# A nanobody against bacterial ribosomal RNA large subunit methyltransferase H

Target sequence: MKINFVSIESSRPKWAETAFDSYKTKFNKSISVNWTGIKPISRNKNYSVSEVVKKESNLLASKVRQDNFVIALDKGGSELSTERFKVHFDNWISNSKDLSFIIGGPDGLSKALIEKSDFCWSLSNLTFPHSIVPVLALEQIYRVWSITQNHPYHK

Starting nanobody, numbered sequentially along the chain: EVQLVESGGGLVQAGGSLRLSCAASGFTFSRYNMDWYRQAPGKQRVVVASINHKGWAVYSNSVKGRFTISRDNAKNTVYLQMNSLKPEDTAVYYCAAFPYHDWPSDKGAYWGQGTQVTVSS

Co-folded model of the target and the binder:
Amino acid sequence: MKINFVSIESSRPKWAETAFDSYKTKFNKSISVNWTGIKPISRNKNYSVSEVVKKESNLLASKVRQDNFVIALDKGGSELSTERFKVHFDNWISNSKDLSFIIGGPDGLSKALIEKSDFCWSLSNLTFPHSIVPVLALEQIYRVWSITQNHPYHK
Amino acid sequence: EVQLVESGGGLVQAGGSLRLSCAASGFTFSRYNMDWYRQAPGKQRVVVASINHKGWAVYSNSVKGRFTISRDNAKNTVYLQMNSLKPEDTAVYYCAAFPYHDWPSDKGAYWGQGTQVTVSS
């Protein structure tokens, strides 16, 4: 099973790559994790914010396989406790589909892409640097997966 | 005016089946996640099953394998098929609607008035 992260990012700091890889390697051989970055569209006088968001969302969508279960990360989505997130995650993996988590740029995701997604997840109402978001999401995935594996990580 | 109207409740013997319906009006049904909650006497209201805007269903452990949630967006209706009913399933069952996303056009959560389900031993 593949878990794919696709994000709008201008660069990837070493600390974020290192942290992401540390959680990536905690999964067993049944789960493969990847992180793909797409450069943001330049904010200039020729494009409105909504036009940039639409263009970036189209680029994100182009990197998502049609047969994947798609999770949009957006603060207007569902805020979940660990227990509730585990219920959703267990249902996602039980359908034997690969997962794609999509993460927009500074101005978020288009309405069209959010509506097309299978689930919309809000990690927090707080504002985070974009580079930490995939790390936080992967940590939460590992946390609920570890419960299913009877690993004592969560407590 | 938003309305959620449950129907299909009643008295049934243990091992029996019931099908609940919830007719929705006054909001964009296809943009909402639809839930069934239940409240047993003296207990808090708890979620039983949820179905998102694309038809993905999630169940509580207590009903998984016995209950099936479904939706018909053309009829603005959500259903709960309840099989292999047990006395502990006795409760008032509520239909609820929660927006998939907090867009300004999709305001608030909505609740029905509930329908009684009684399972006798």

All structures and effects on binding described here were predicted by a model, not measured in a laboratory.

## The CDR loops and the surface around target Asp74

The first trial, Trp56→Tyr/His101→Glu, was predicted to be severely damaging. In the starting nanobody, Trp56 of CDR2 rested against target Phe69 and Asn95, while His101 of CDR3 hydrogen-bonded to target Asp74 and touched Gly76 and Ile114. The variant could not be placed reliably. Glutamate may have repelled Asp74, but the two mutations were not separated.

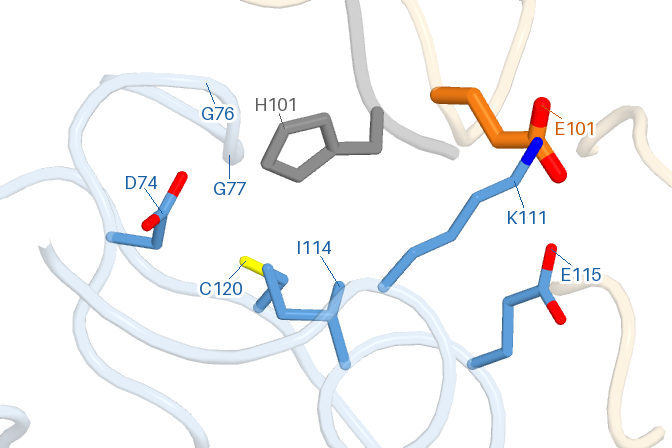
His101→Glu overlaid on the earlier pose, with the old side chain gray, the new one orange, and target residues including Asp74, Gly76 and Ile114 blue. These views use one predicted model apiece and draw its polar contacts as dashes; a bond that most other predictions lack is treated as absent in the text.

Tyr59→Pro, in CDR2, had a negative predicted effect. The tyrosine had only grazed target Val87, so its contacts did not explain why the binding mode became uncertain.

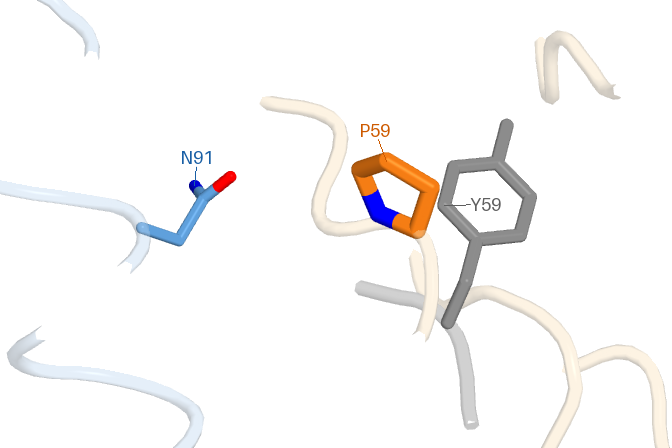
Tyr59→Pro beside target Asn91.

Ser105→Phe, in CDR3, was predicted to be tolerated, without a gain, and was not kept. Serine just reached target Lys111 and phenylalanine found no consistent partner, suggesting a peripheral position.

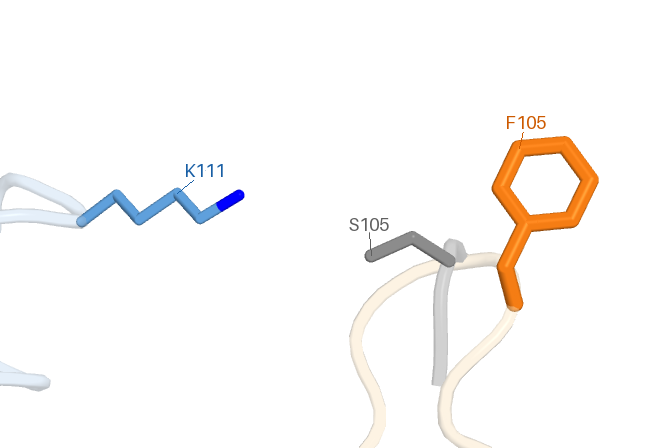
Ser105→Phe near target Lys111.

With His101→Met, the modelled interface deteriorated, and no dependable pose emerged. Methionine can pack but cannot donate a side-chain hydrogen bond, so losing the bond to target Asp74 was a plausible cause.

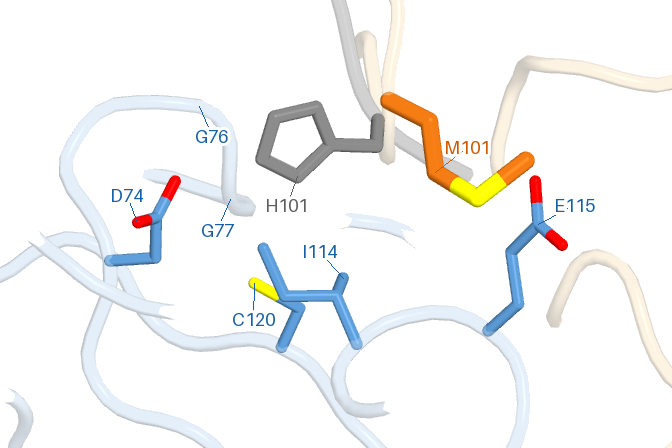
His101→Met with target Asp74, Gly76 and Ile114.

The predicted effect of Arg31→Tyr/His101→Ser was strongly negative. Arg31 in CDR1 had formed a salt bridge with target Glu115, though it also lay near the like charge of Lys111. Tyrosine removed the charge at one site and serine the ring at the other, and either could have left the pose unresolved.

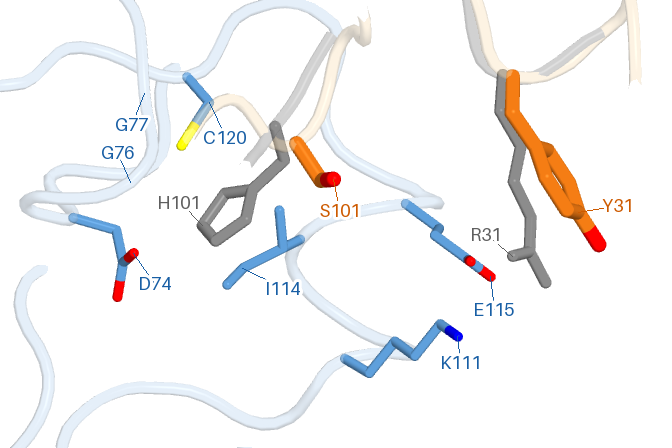
Arg31→Tyr/His101→Ser overlaid on the earlier pose, with target Asp74, Lys111 and Glu115.

Trp56→Asn/His101→Tyr left the modelled interface about as good as before and was not adopted. Binder Tyr101 kept the hydrogen bond to target Asp74 and added packing against that residue and Cys120. Binder Asn56, however, merely brushed target Phe69 and Asp118, so a gain and a loss may have cancelled.

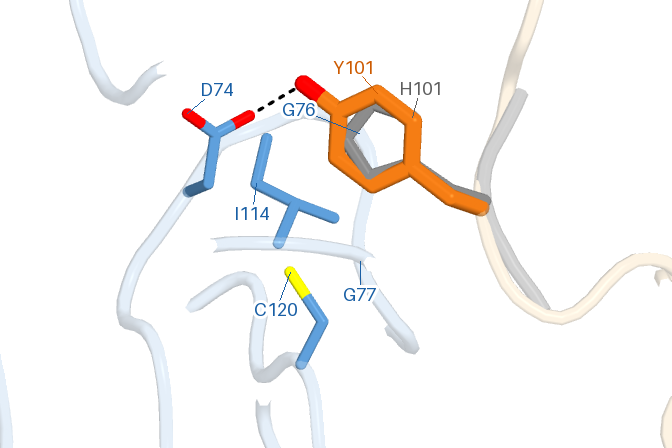
His101→Tyr among target Asp74, Gly76, Ile114 and Cys120.

His53→Lys/Trp56→Ser was predicted to be highly damaging. His53 in CDR2 had hydrogen-bonded to the backbone of target Glu115, and serine could hardly replace the broad face of tryptophan against target Phe69. Without a trustworthy pose or single mutants, the blame could not be divided.

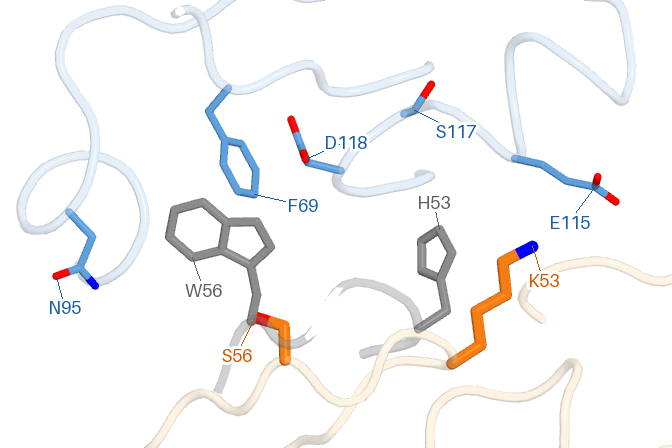
His53→Lys/Trp56→Ser with target Phe69, Asn95 and Glu115.

On its own, His101→Tyr was predicted to be advantageous and became the best design so far. Tyrosine preserved the bond to target Asp74 and extended the packing from Gly76 and Ile114 to Asp74, Gly77 and Cys120. Binder His53 also gained contact with target Asp118. A larger ring that still donates a hydrogen bond seemed to fill this site better, and the comparison implied that Trp56→Asn had offset that benefit earlier.

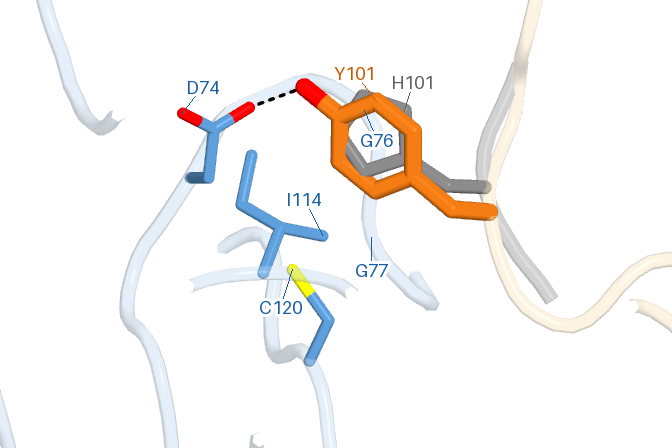
His101→Tyr against target Asp74, Gly76, Gly77, Ile114 and Cys120.

## The target segment from Ile114 to Cys120

With Tyr101 now in the binder, Tyr100→His was predicted to be tolerated but was not carried forward. Both rings lay against target Ile114, Phe119 and Cys120 and bonded to the Ile114 backbone. Histidine bonded to target Ser117 in place of tyrosine's bond to that residue's backbone, while binder Trp103 lost its packing on target Glu115.

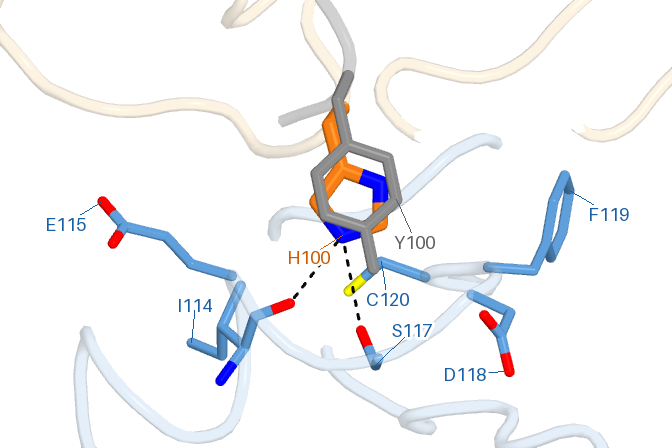
Tyr100→His with target Ile114, Ser117, Phe119 and Cys120.

The modelled interface deteriorated sharply with His53→Gln/Lys54→His. Binder His53 had bonded to the backbone of target Glu115 and Ser117, while binder Lys54 bonded to the target's Lys116 backbone and paired with Asp118. The variant had no convincing placement. Histidine is mostly neutral, so losing the salt bridge may have contributed.

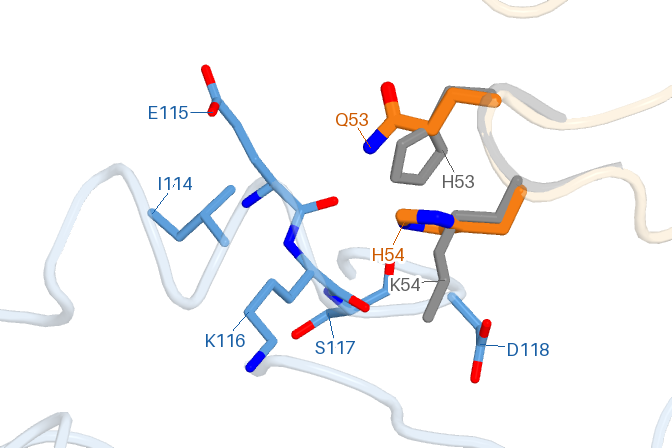
His53→Gln/Lys54→His overlaid on the earlier pose, along target Ile114 to Asp118.

Tyr101→Leu/Asp102→Gly had a strongly negative predicted effect, and its pose was uncertain. Leucine could not reproduce the bond to target Asp74. Binder Asp102 had met target Gly76 backbone to backbone, which glycine could do in principle, although its flexibility might have loosened CDR3.

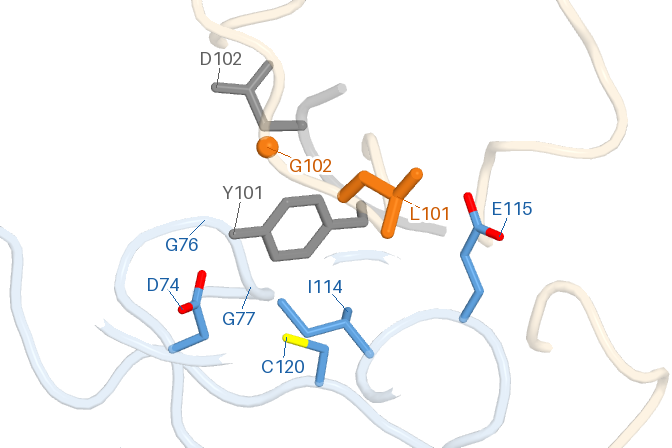
Tyr101→Leu/Asp102→Gly near target Asp74, Gly76 and Gly77.

## The target helix bearing Arg84 and Asn91

Tyr59→Leu was predicted to be very damaging. The tyrosine made only glancing contact with target Asn91, too little to explain why the variant could not be positioned reliably. The ring may have supported the nanobody's own structure.

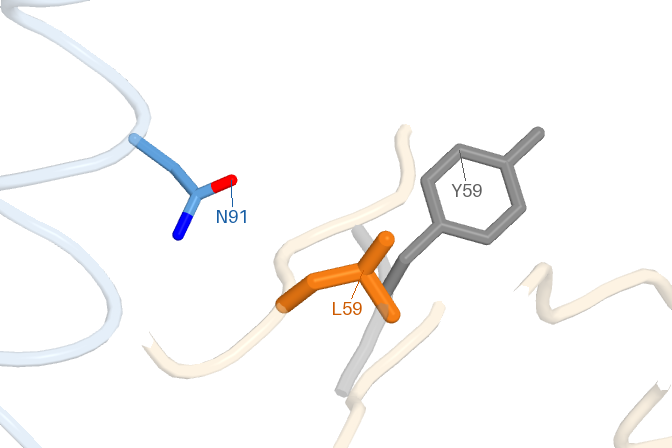
Tyr59→Leu beside target Asn91.

With Val58→Ala/Tyr59→Pro, the modelled interface improved, and both mutations joined the best design so far. Alanine kept valine's contact with target Asn91, and the proline backbone gained a hydrogen bond to it. Binder Trp56 picked up packing and a hydrogen bond with target Asp118, while binder His53 lost its packing there. Proline alone had been unfavorable in the starting design, so its effect apparently depended on context, perhaps the smaller neighbor or binder Tyr101.

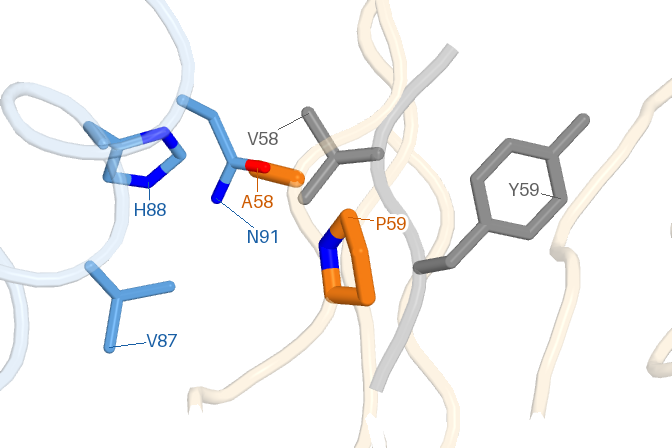
Val58→Ala/Tyr59→Pro facing target Val87, His88 and Asn91.

For Ala58→Ser/Asp102→Gln, the predicted effect was strongly negative. The new residues retained their predecessors' contacts with target Asn91 and Gly76, respectively, but binder Trp56 lost its hold on target Asp118. That indirect change explained the size of the decline only partly, if at all.

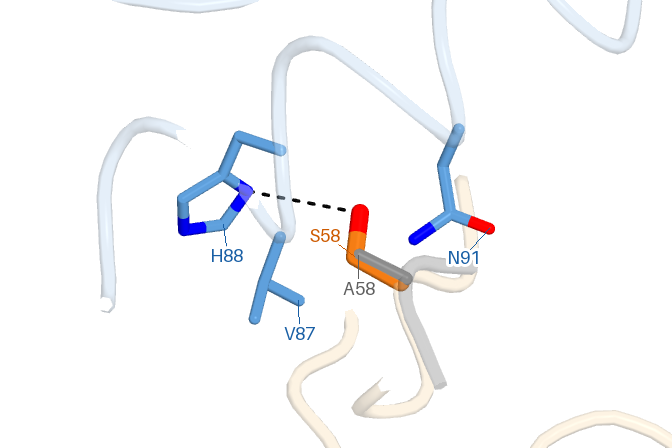
Ala58→Ser with target Val87, His88 and Asn91.

Asn33→Phe/Asp35→Arg, in CDR1, was predicted to be severely damaging. The original residues had lightly touched target Ser78 and Arg84, respectively, and the variant gave no credible pose. Added bulk, or a positive charge facing Arg84, could have been responsible.

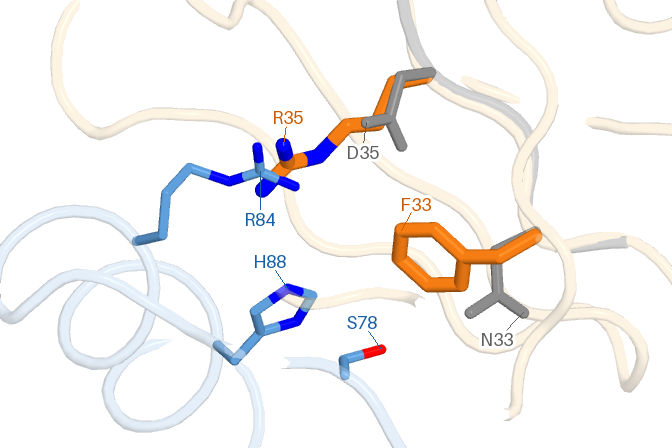
Asn33→Phe/Asp35→Arg overlaid on the earlier pose, near target Ser78, Arg84 and His88.

## CDR2 and CDR3 around target Glu115 and Asp118

His53→Arg/Tyr100→His was predicted to be highly advantageous and became the best design so far. Binder Arg53 kept the bond to the target's Glu115 backbone, added one to the Ser117 backbone and formed a salt bridge with Glu115. Binder His100 made the same contacts as in its earlier trial. Elsewhere in the binder, Trp103 gained a hydrogen bond to target Glu115, Lys54 lost packing against target Lys116 and Asp118, and Trp56 lost its bond to the latter. Since Tyr100→His alone had been neutral, arginine's charge pairing was the likelier source of the gain, but arginine was never tried separately and the background had changed.

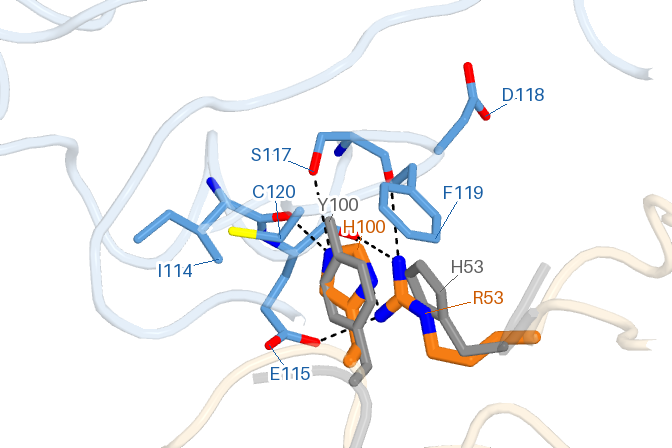
His53→Arg/Tyr100→His with target Ile114, Glu115, Ser117 and Phe119.

With Asn52→Asp/Tyr101→Gln, the modelled interface deteriorated greatly and the pose became ambiguous. Binder Asn52 had bonded to the backbone of target Asp118, where aspartate would bring two negative charges together. Glutamine could still donate a hydrogen bond but lacked tyrosine's ring for packing. Either change might have mattered.

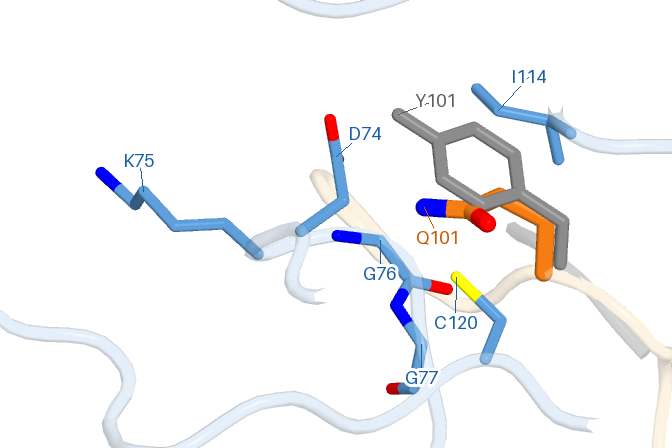
Tyr101→Gln overlaid on the earlier pose, with target Asp74, Gly76, Ile114 and Cys120.

## The whole interface

The best design overall carried His53→Arg/Val58→Ala/Tyr59→Pro/Tyr100→His/His101→Tyr. Its interface was confidently modelled and predicted to be far better than that of the start.

Final sequence: EVQLVESGGGLVQAGGSLRLSCAASGFTFSRYNMDWYRQAPGKQRVVVASINRKGWAAPSNSVKGRFTISRDNAKNTVYLQMNSLKPEDTAVYYCAAFPHYDWPSDKGAYWGQGTQVTVSS

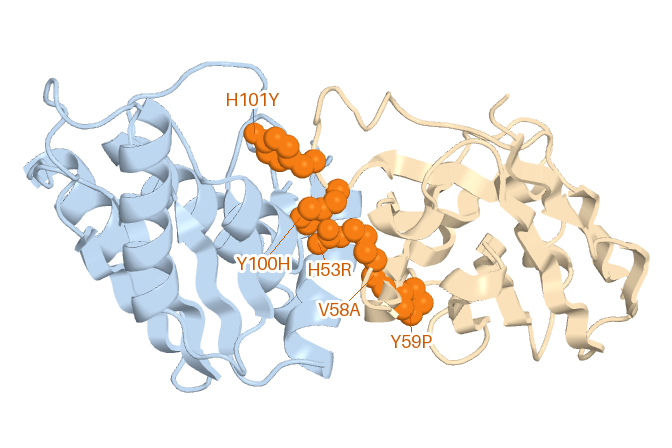
The final complex, with the target pale blue, the binder pale orange and the side chains that differ from the start as orange spheres.

The predictions favored polar rings in CDR3. At binder position 101, tyrosine did best, bonding to target Asp74 while packing around it. Position 100 accepted tyrosine or histidine against target Ile114, Phe119 and Cys120. Beside them, binder Asp102 held the backbone of target Gly76, and binder Trp103 covered target Lys111, Ile114 and Glu115.

In CDR2, the favored arrangement set Arg53 and Lys54 against the target's acidic Glu115 and Asp118, with neutral Asn52 bonding to target backbone and the large ring of Trp56 on target Phe69 and Asn95. Binder Ala58 and Pro59 were favored as a pair at target Asn91. In the final model, binder Asp35 formed a salt bridge with target Arg84, which framework Tyr37 and Val47 also contacted.

The predictions argued against nonaromatic residues at binder position 101, asparagine at 56, and proline or leucine alone at 59. More tentatively, because the evidence came from paired mutations, they disfavored removing the binder's positive charges at 31 and 54 or placing like charges opposite target Asp74, Arg84 and Asp118.